Q: The target is a DUF6362 domain-containing protein from Acetobacteraceae: MTPEYVLFDHSRDIADQVAEWLAEAADTLAALPATGTRPSTHCVKWPDVVFDPEDLDWFREMEAFMPPPTAEQIRRMDIALGWLSLIDASQIRLRRVINMRLIVHPISGCNRWSWGKIAAQLGRFERTVKRMHREACEVIAKKIAST

The starting minibinder is: SRAERKIEIAKRIIRRLERQIERAEDRLEELGHNPSGDPSDDTKEQIVGLIIQIIYLEIRLMMAEIWLQLLEEELRKDD

Modelled complex:
Amino acid sequence: MTPEYVLFDHSRDIADQVAEWLAEAADTLAALPATGTRPSTHCVKWPDVVFDPEDLDWFREMEAFMPPPTAEQIRRMDIALGWLSLIDASQIRLRRVINMRLIVHPISGCNRWSWGKIAAQLGRFERTVKRMHREACEVIAKKIAST
Amino acid sequence: SRAERKIEIAKRIIRRLERQIERAEDRLEELGHNPSGDPSDDTKEQIVGLIIQIIYLEIRLMMAEIWLQLLEEELRKDD
């Protein structure tokens, strides 16, 4: 059973909760070790990770300062990242905004792309970019409800 | 010196990550080049997988760039 009732607090806006799940997923993804075993999930195909052995030693040194995510965090991440497939390919701008907001620093949690930086990149006002992000979350929320 | 060696390693890692991102972006563009309006479920999964790969590589690139910056600051102090 995977109905939206189990995932969401129905006293709150579902699109807001989608945004919260994606933000949590970004933190989990950033903390995922380069060499770590990935959980068995079928929501999203994991990319091939190709690093040279020399680079892996460096990543391991840096990763010593990051607690690894728990299995529950990874499970929730796989669910949220799977929602990216629900944004239609024709909505390139919405997908771009969502993707840029998923890039976060693994230790500080700061977004690589602030709303202002995204706005400058797209030639839009910051308010418009925030609205686009909200729209993407609403598209996801509606698609989750229809399944 | 040891600091100079670490700087060279960091620069090599950055170049490799940039190339991997570029290849992933090229593949993503190829998958989007001929949309028939309804891409297969397998194609949609490949697209999302590439998106996640690019995001993860960008995170690692950011880490490497910050590390290089710190190493270069350390070398400048030792001059």

All structures and binding outcomes here come from computation, and none is a measurement.

The first mutant is L57E, where the binder's Leu57 rests against target Phe51. What happens?

A: Predicted affinity is essentially unchanged, so the starting design remains the running best. Glu57 touches target Val49 instead, suggesting that leucine is not essential here.

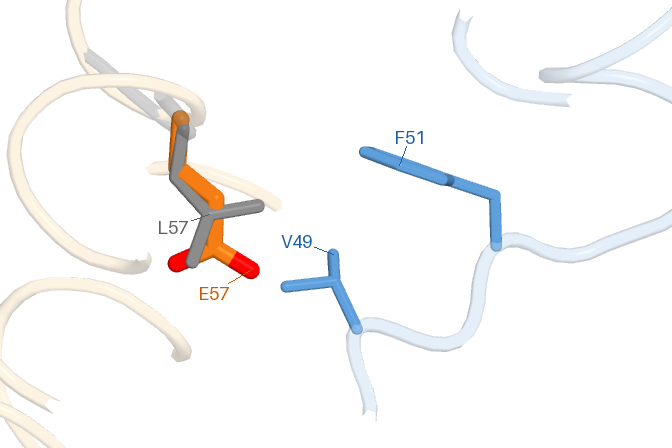
L57E beside target Val49 and Phe51; close-ups show the old side chain gray, the new one orange and target residues blue. Here and below, any dashes link polar atoms that lie close in one sampled model; only those that persist from model to model count as bonds in the text.

Q: What about I13V with Q53A? Ile13 contacts target Asp55 and Trp58, and Gln53 contacts target Pro47.

A: The predicted effect is neutral, and neither is kept. Both smaller residues retain their partners, with Val13 adding target Phe59 and Ala53 adding target Trp46.

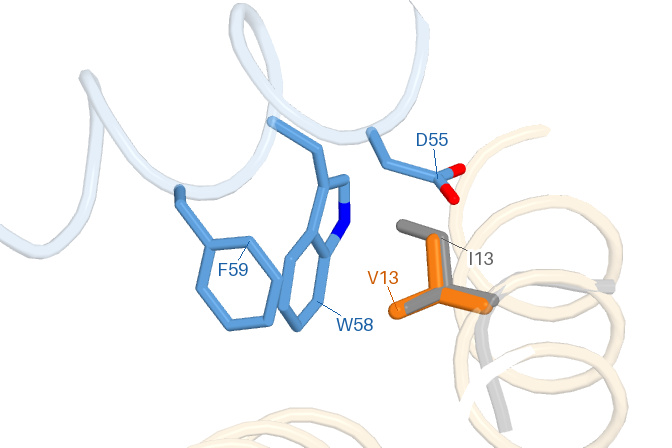
I13V with target Asp55, Trp58 and Phe59.

Q: And G32E with P35E, in the binder's first helix, where neither original residue steadily touches the target?

A: This pair is expected to enhance affinity and becomes the running best. Glu32 lies against target Ile92, Glu35 against target Ala89, and both form salt bridges with target Arg95. Pairing with that positive charge probably helps, though their individual shares are unknown.

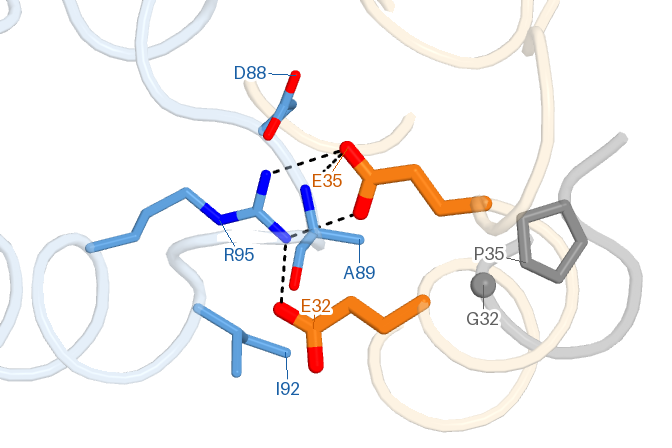
G32E and P35E with target Asp88, Ala89, Ile92 and Arg95.

Q: How do I13Y and I59L fare? Ile13 meets target Asp55 and Trp58; Ile59, in the second helix, meets target Leu29, Ala30, Ile103 and Pro106.

A: They are expected to reduce affinity sharply and are discarded. Tyr13 contacts target Phe51, Trp58 and Phe59, while Leu59 keeps only Leu29 and Ala30. Binder Tyr56 also loses its hydrogen bond to the target's Leu32 backbone. Added bulk at 13 or altered branching at 59 may disturb the fit.

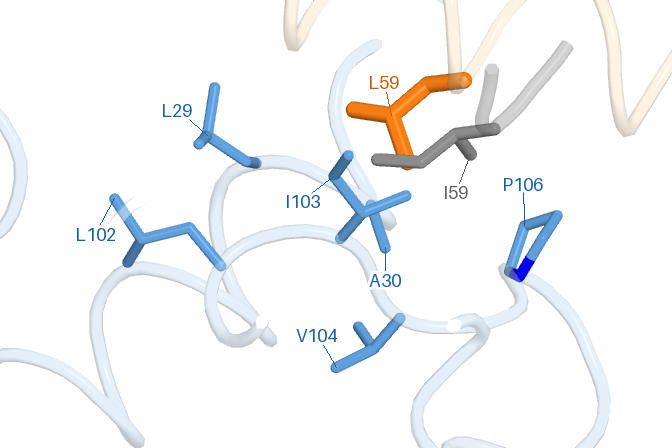
I59L with target Leu29, Ala30, Ile103 and Pro106.

Q: R12T and L57Y replace a salt bridge to target Glu54 and a contact with target Phe51. What follows?

A: Little change in affinity is predicted, so the running best stands. Thr12 has no lasting contact, while Tyr57 spans target Val49 and Phe51. The salt bridge may be dispensable, or the broader packing may offset its loss.

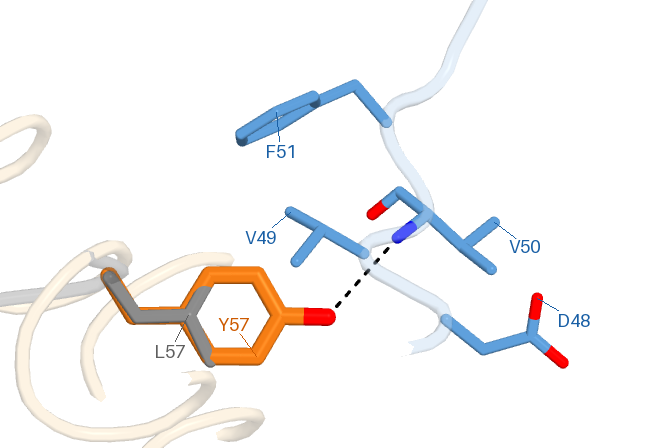
L57Y with target Val49 and Phe51.

Q: Binder Glu58 touches target Ile103 and pairs with target Arg112. What does E58T do?

A: Its predicted effect is negligible, and Glu58 stays. Threonine keeps the Ile103 contact without the salt bridge, so that charge pair seems to contribute little.

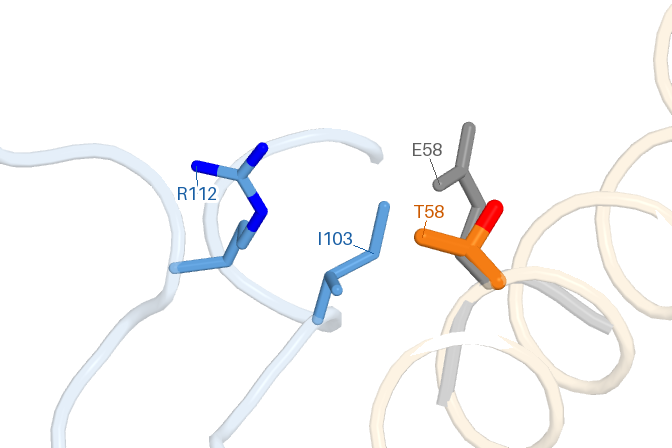
E58T with target Ile103 and Arg112.

Q: What of R16Y with M63R? Arg16 forms salt bridges with target Asp52 and Asp55, and Met63 lies against target Met62 and Met66.

A: The predicted effect is negative, so both are dropped. Tyr16 moves to target Asp48 and Phe51. Arg63 hydrogen-bonds to the target backbone at Ala30 and Leu32, while binder Tyr56 loses its bonds to Leu32 and Ala34. Lost charge pairing at 16 or competition from Arg63 could be responsible.

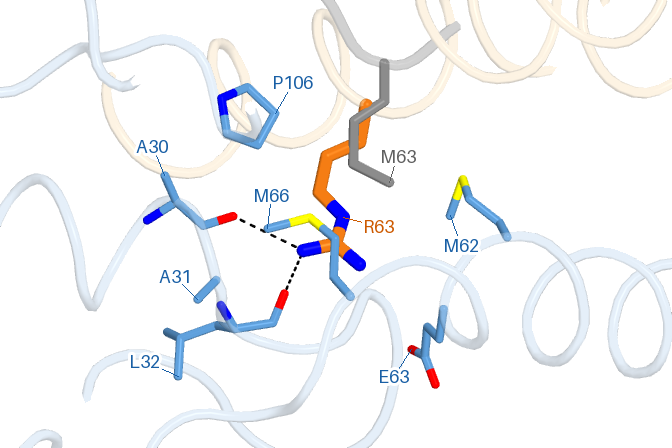
M63R with target Ala30, Leu32, Met62, Met66 and Pro106.

Q: And R16M with L57A, replacing the same arginine and the leucine against target Phe51?

A: Affinity is expected to fall, leaving the running best in place. Met16 touches Phe51, and Ala57 makes no steady contact. Binder Arg12 takes over the aspartate salt bridges, apparently without making up the loss. Both mutants lacking Arg16 suggest that it matters, though neither isolates it.

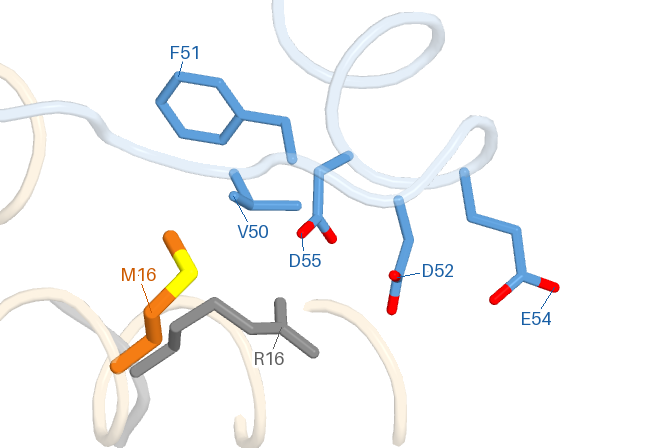
R16M with target Phe51, Asp52, Glu54 and Asp55.

Q: Next come E32Q and I52V. Glu32 engages target Ile92 and Arg95; Ile52 touches target Trp46, Pro47 and Leu81. What changes?

A: Predicted affinity holds about level, and neither is adopted. Gln32 keeps Ile92 and hydrogen-bonds to Arg95, so a neutral polar group may suffice there. Val52 contacts target Leu29 and Leu81.

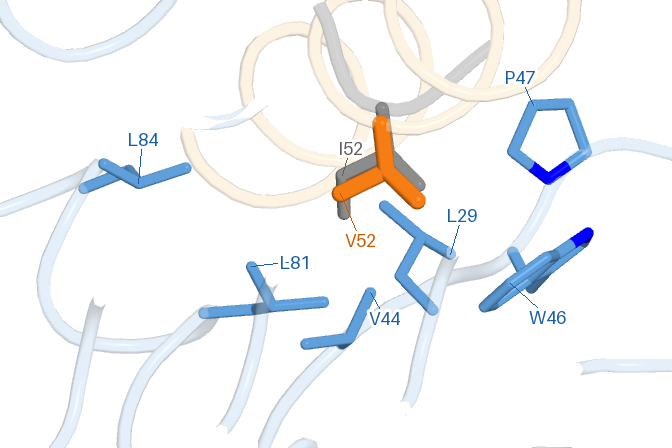
I52V with target Leu29, Trp46, Pro47 and Leu81.

Q: What about Q20L with Y56V? Gln20 hydrogen-bonds to the target's Val50 backbone. Tyr56 contacts target Leu29, Leu32 and Phe51 and bonds to the backbone of Leu32, Pro33 and Ala34.

A: The pair is expected to reduce affinity and is set aside. Leu20 only grazes target Val49, and Val56 scarcely reaches target Leu29 and Trp46. Neither side chain can hydrogen-bond, which, along with the lost ring, probably explains the decline.

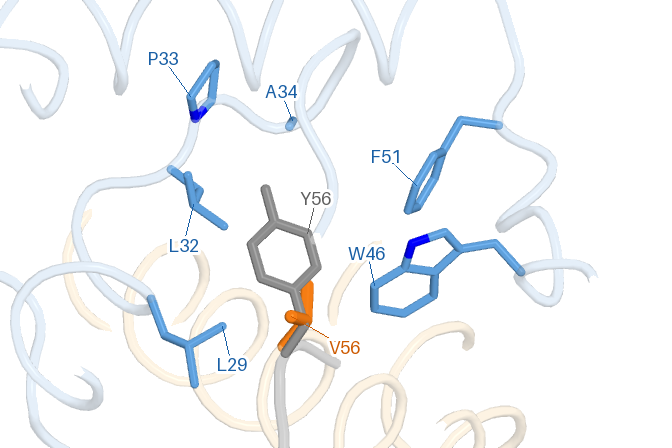
Y56V with target Leu29, Leu32, Pro33, Ala34, Trp46 and Phe51.

Q: How about E35I with I59R? Glu35 engages target Ala89 and Arg95, and Ile59 sits among target Leu29, Ala30, Ile103 and Pro106.

A: The predicted effect is strongly negative, and neither is retained. No reliable bound arrangement emerges, so new contacts cannot be described. Plausibly, placing a long, charged residue in a nonpolar site while removing a salt bridge is too disruptive.

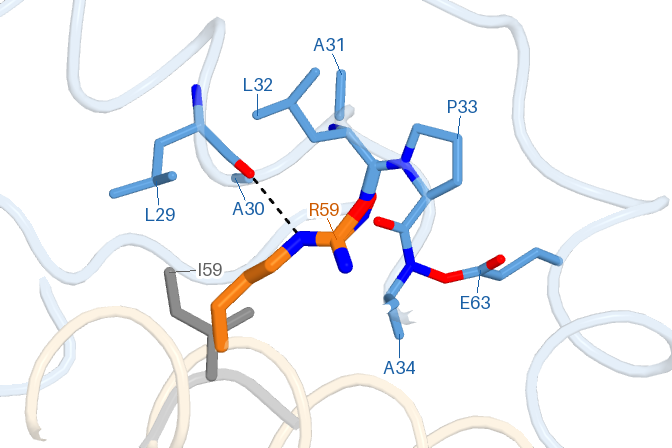
I59R with target Leu29, Ala30, Leu32 and Glu63.

Q: Binder Met62 touches target Val104, His105 and Arg112. What does M62N bring?

A: It is expected to enhance affinity and becomes the running best. Asn62 touches only Arg112, and some packing by binder Ile55 and Ile59 disappears, so the contacts do not explain the gain.

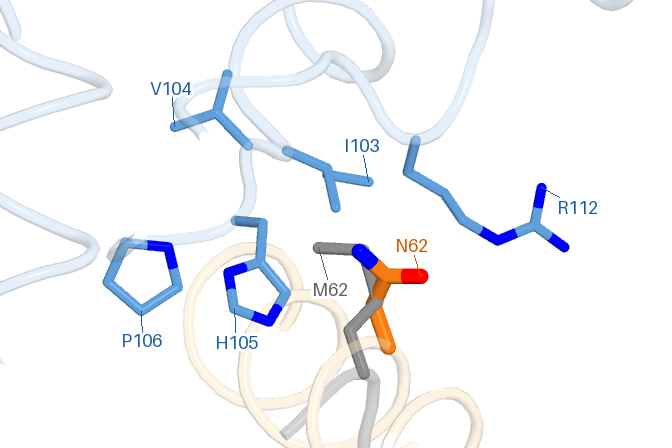
M62N with target Val104, His105 and Arg112.

Q: And I59Y alone, with Ile59 now against target Leu29, Ala30 and Ile103?

A: Here the predicted effect is negative, so isoleucine stays. Tyr59 keeps Ala30 but trades Leu29 and Ile103 for target Val104 and Pro106, and neighboring contacts shift. The ring may be too large for this site.

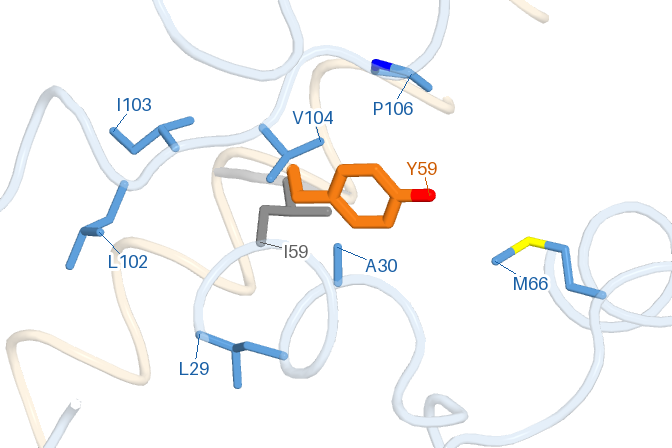
I59Y with target Leu29, Ala30, Ile103, Val104 and Pro106.

Q: What happens with V48L and R60K? Val48 contacts target Val44, Leu84 and Ser85. Arg60 touches target Phe59, pairs with Glu63 and hydrogen-bonds to the Leu32 backbone.

A: Together they are expected to enhance affinity, giving a new running best. Leu48 contacts target Lys45, Leu84 and Ser85. Lys60 gives up the arginine's polar bonds and lies against target Phe51 and Phe59. Better nonpolar packing at either position may account for the gain.

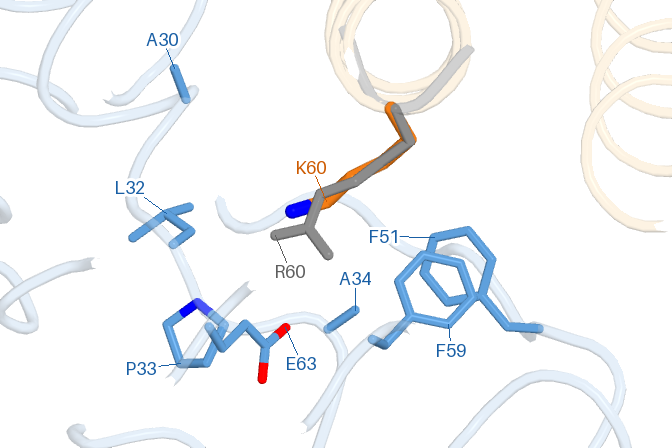
R60K with target Leu32, Phe51, Phe59 and Glu63.

Q: What about S36L with N62Y? Ser36 has no steady target contact, and Asn62 touches target Arg112.

A: The predicted effect is positive, and both join the running best. Leu36 reaches target Ala89 and Ser90, while Tyr62 covers target Val104, His105, Asn111 and Arg112. Burying more surface against these loops may help, but either substitution could be responsible.

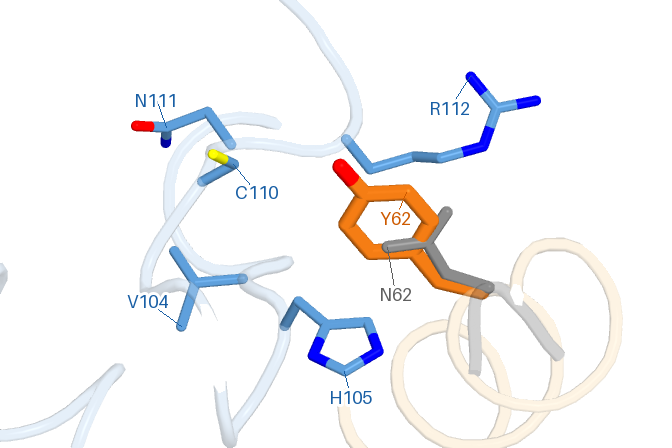
N62Y with target Val104, His105, Asn111 and Arg112.

Q: Binder Arg12 now bonds to the target's Glu54 backbone and pairs with target Asp55. What does R12Q do?

A: No real change in affinity is expected, and Arg12 remains. Gln12 makes no lasting contact, which suggests that these bonds are optional.

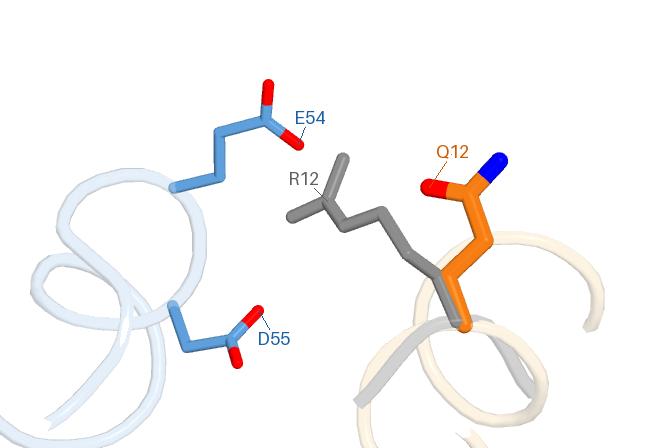
R12Q with target Glu54 and Asp55.

Q: And I51F with I59N? Ile51 rests on target Arg95, and Ile59 on target Leu29, Ala30 and Ile103.

A: The predicted effect is about neutral, so neither is carried forward. Phe51 of the binder adds target Leu84. Asn59 touches target Ala30 and Pro106 and hydrogen-bonds to the Val104 backbone. A compact polar residue may fit here, unless I51F masks a cost.

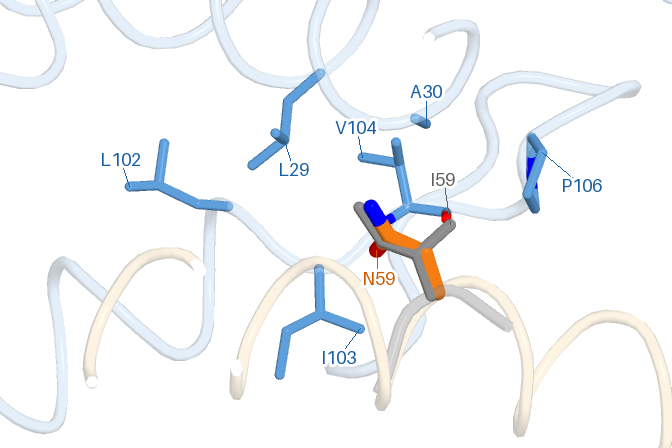
I59N with target Leu29, Ala30, Ile103, Val104 and Pro106.

Q: Which design is best overall?

A: The one carrying G32E, P35E, S36L, V48L, R60K and M62Y, the last by way of asparagine. Its modelled interface is confident, and it is expected to enhance affinity greatly over the start.

Its sequence is: SRAERKIEIAKRIIRRLERQIERAEDRLEELEHNELGDPSDDTKEQILGLIIQIIYLEIKLYMAEIWLQLLEEELRKDD

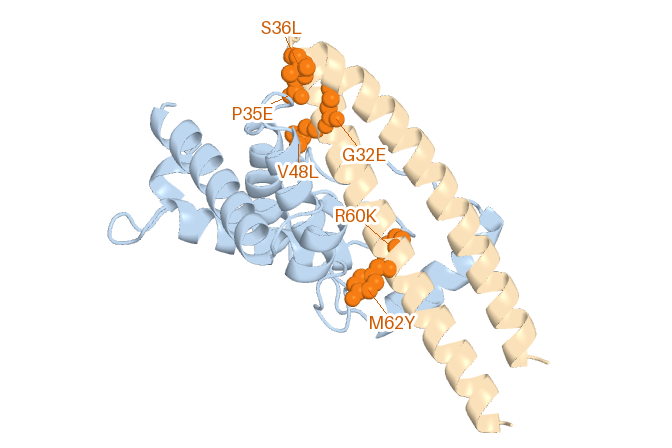
The final complex, with the target pale blue, the binder pale orange and side chains that differ from the start as orange spheres.

Q: What does this target want from a binder?

A: On the first helix, the predictions favor Arg16 facing target Asp52 and Asp55, Gln20 bonding to the target backbone, and glutamates at 32 and 35 facing target Arg95, with glutamine apparently acceptable at 32. On the second, they favor Tyr56 for its ring and hydrogen bonds, and a compact residue such as isoleucine at 59. Leu48 with Lys60, and Leu36 with Tyr62, are favored as pairs that supply packing.

Binder positions 12 and 58 tolerate losing their charges, and 57 accepts glutamate or tyrosine. The predictions argue against tyrosine at 59. Less certainly, since these changes came in pairs, they also disfavor leucine or arginine at 59, tyrosine at 13, arginine at 63, and removing the polar groups at 16, 20, 35 or 56.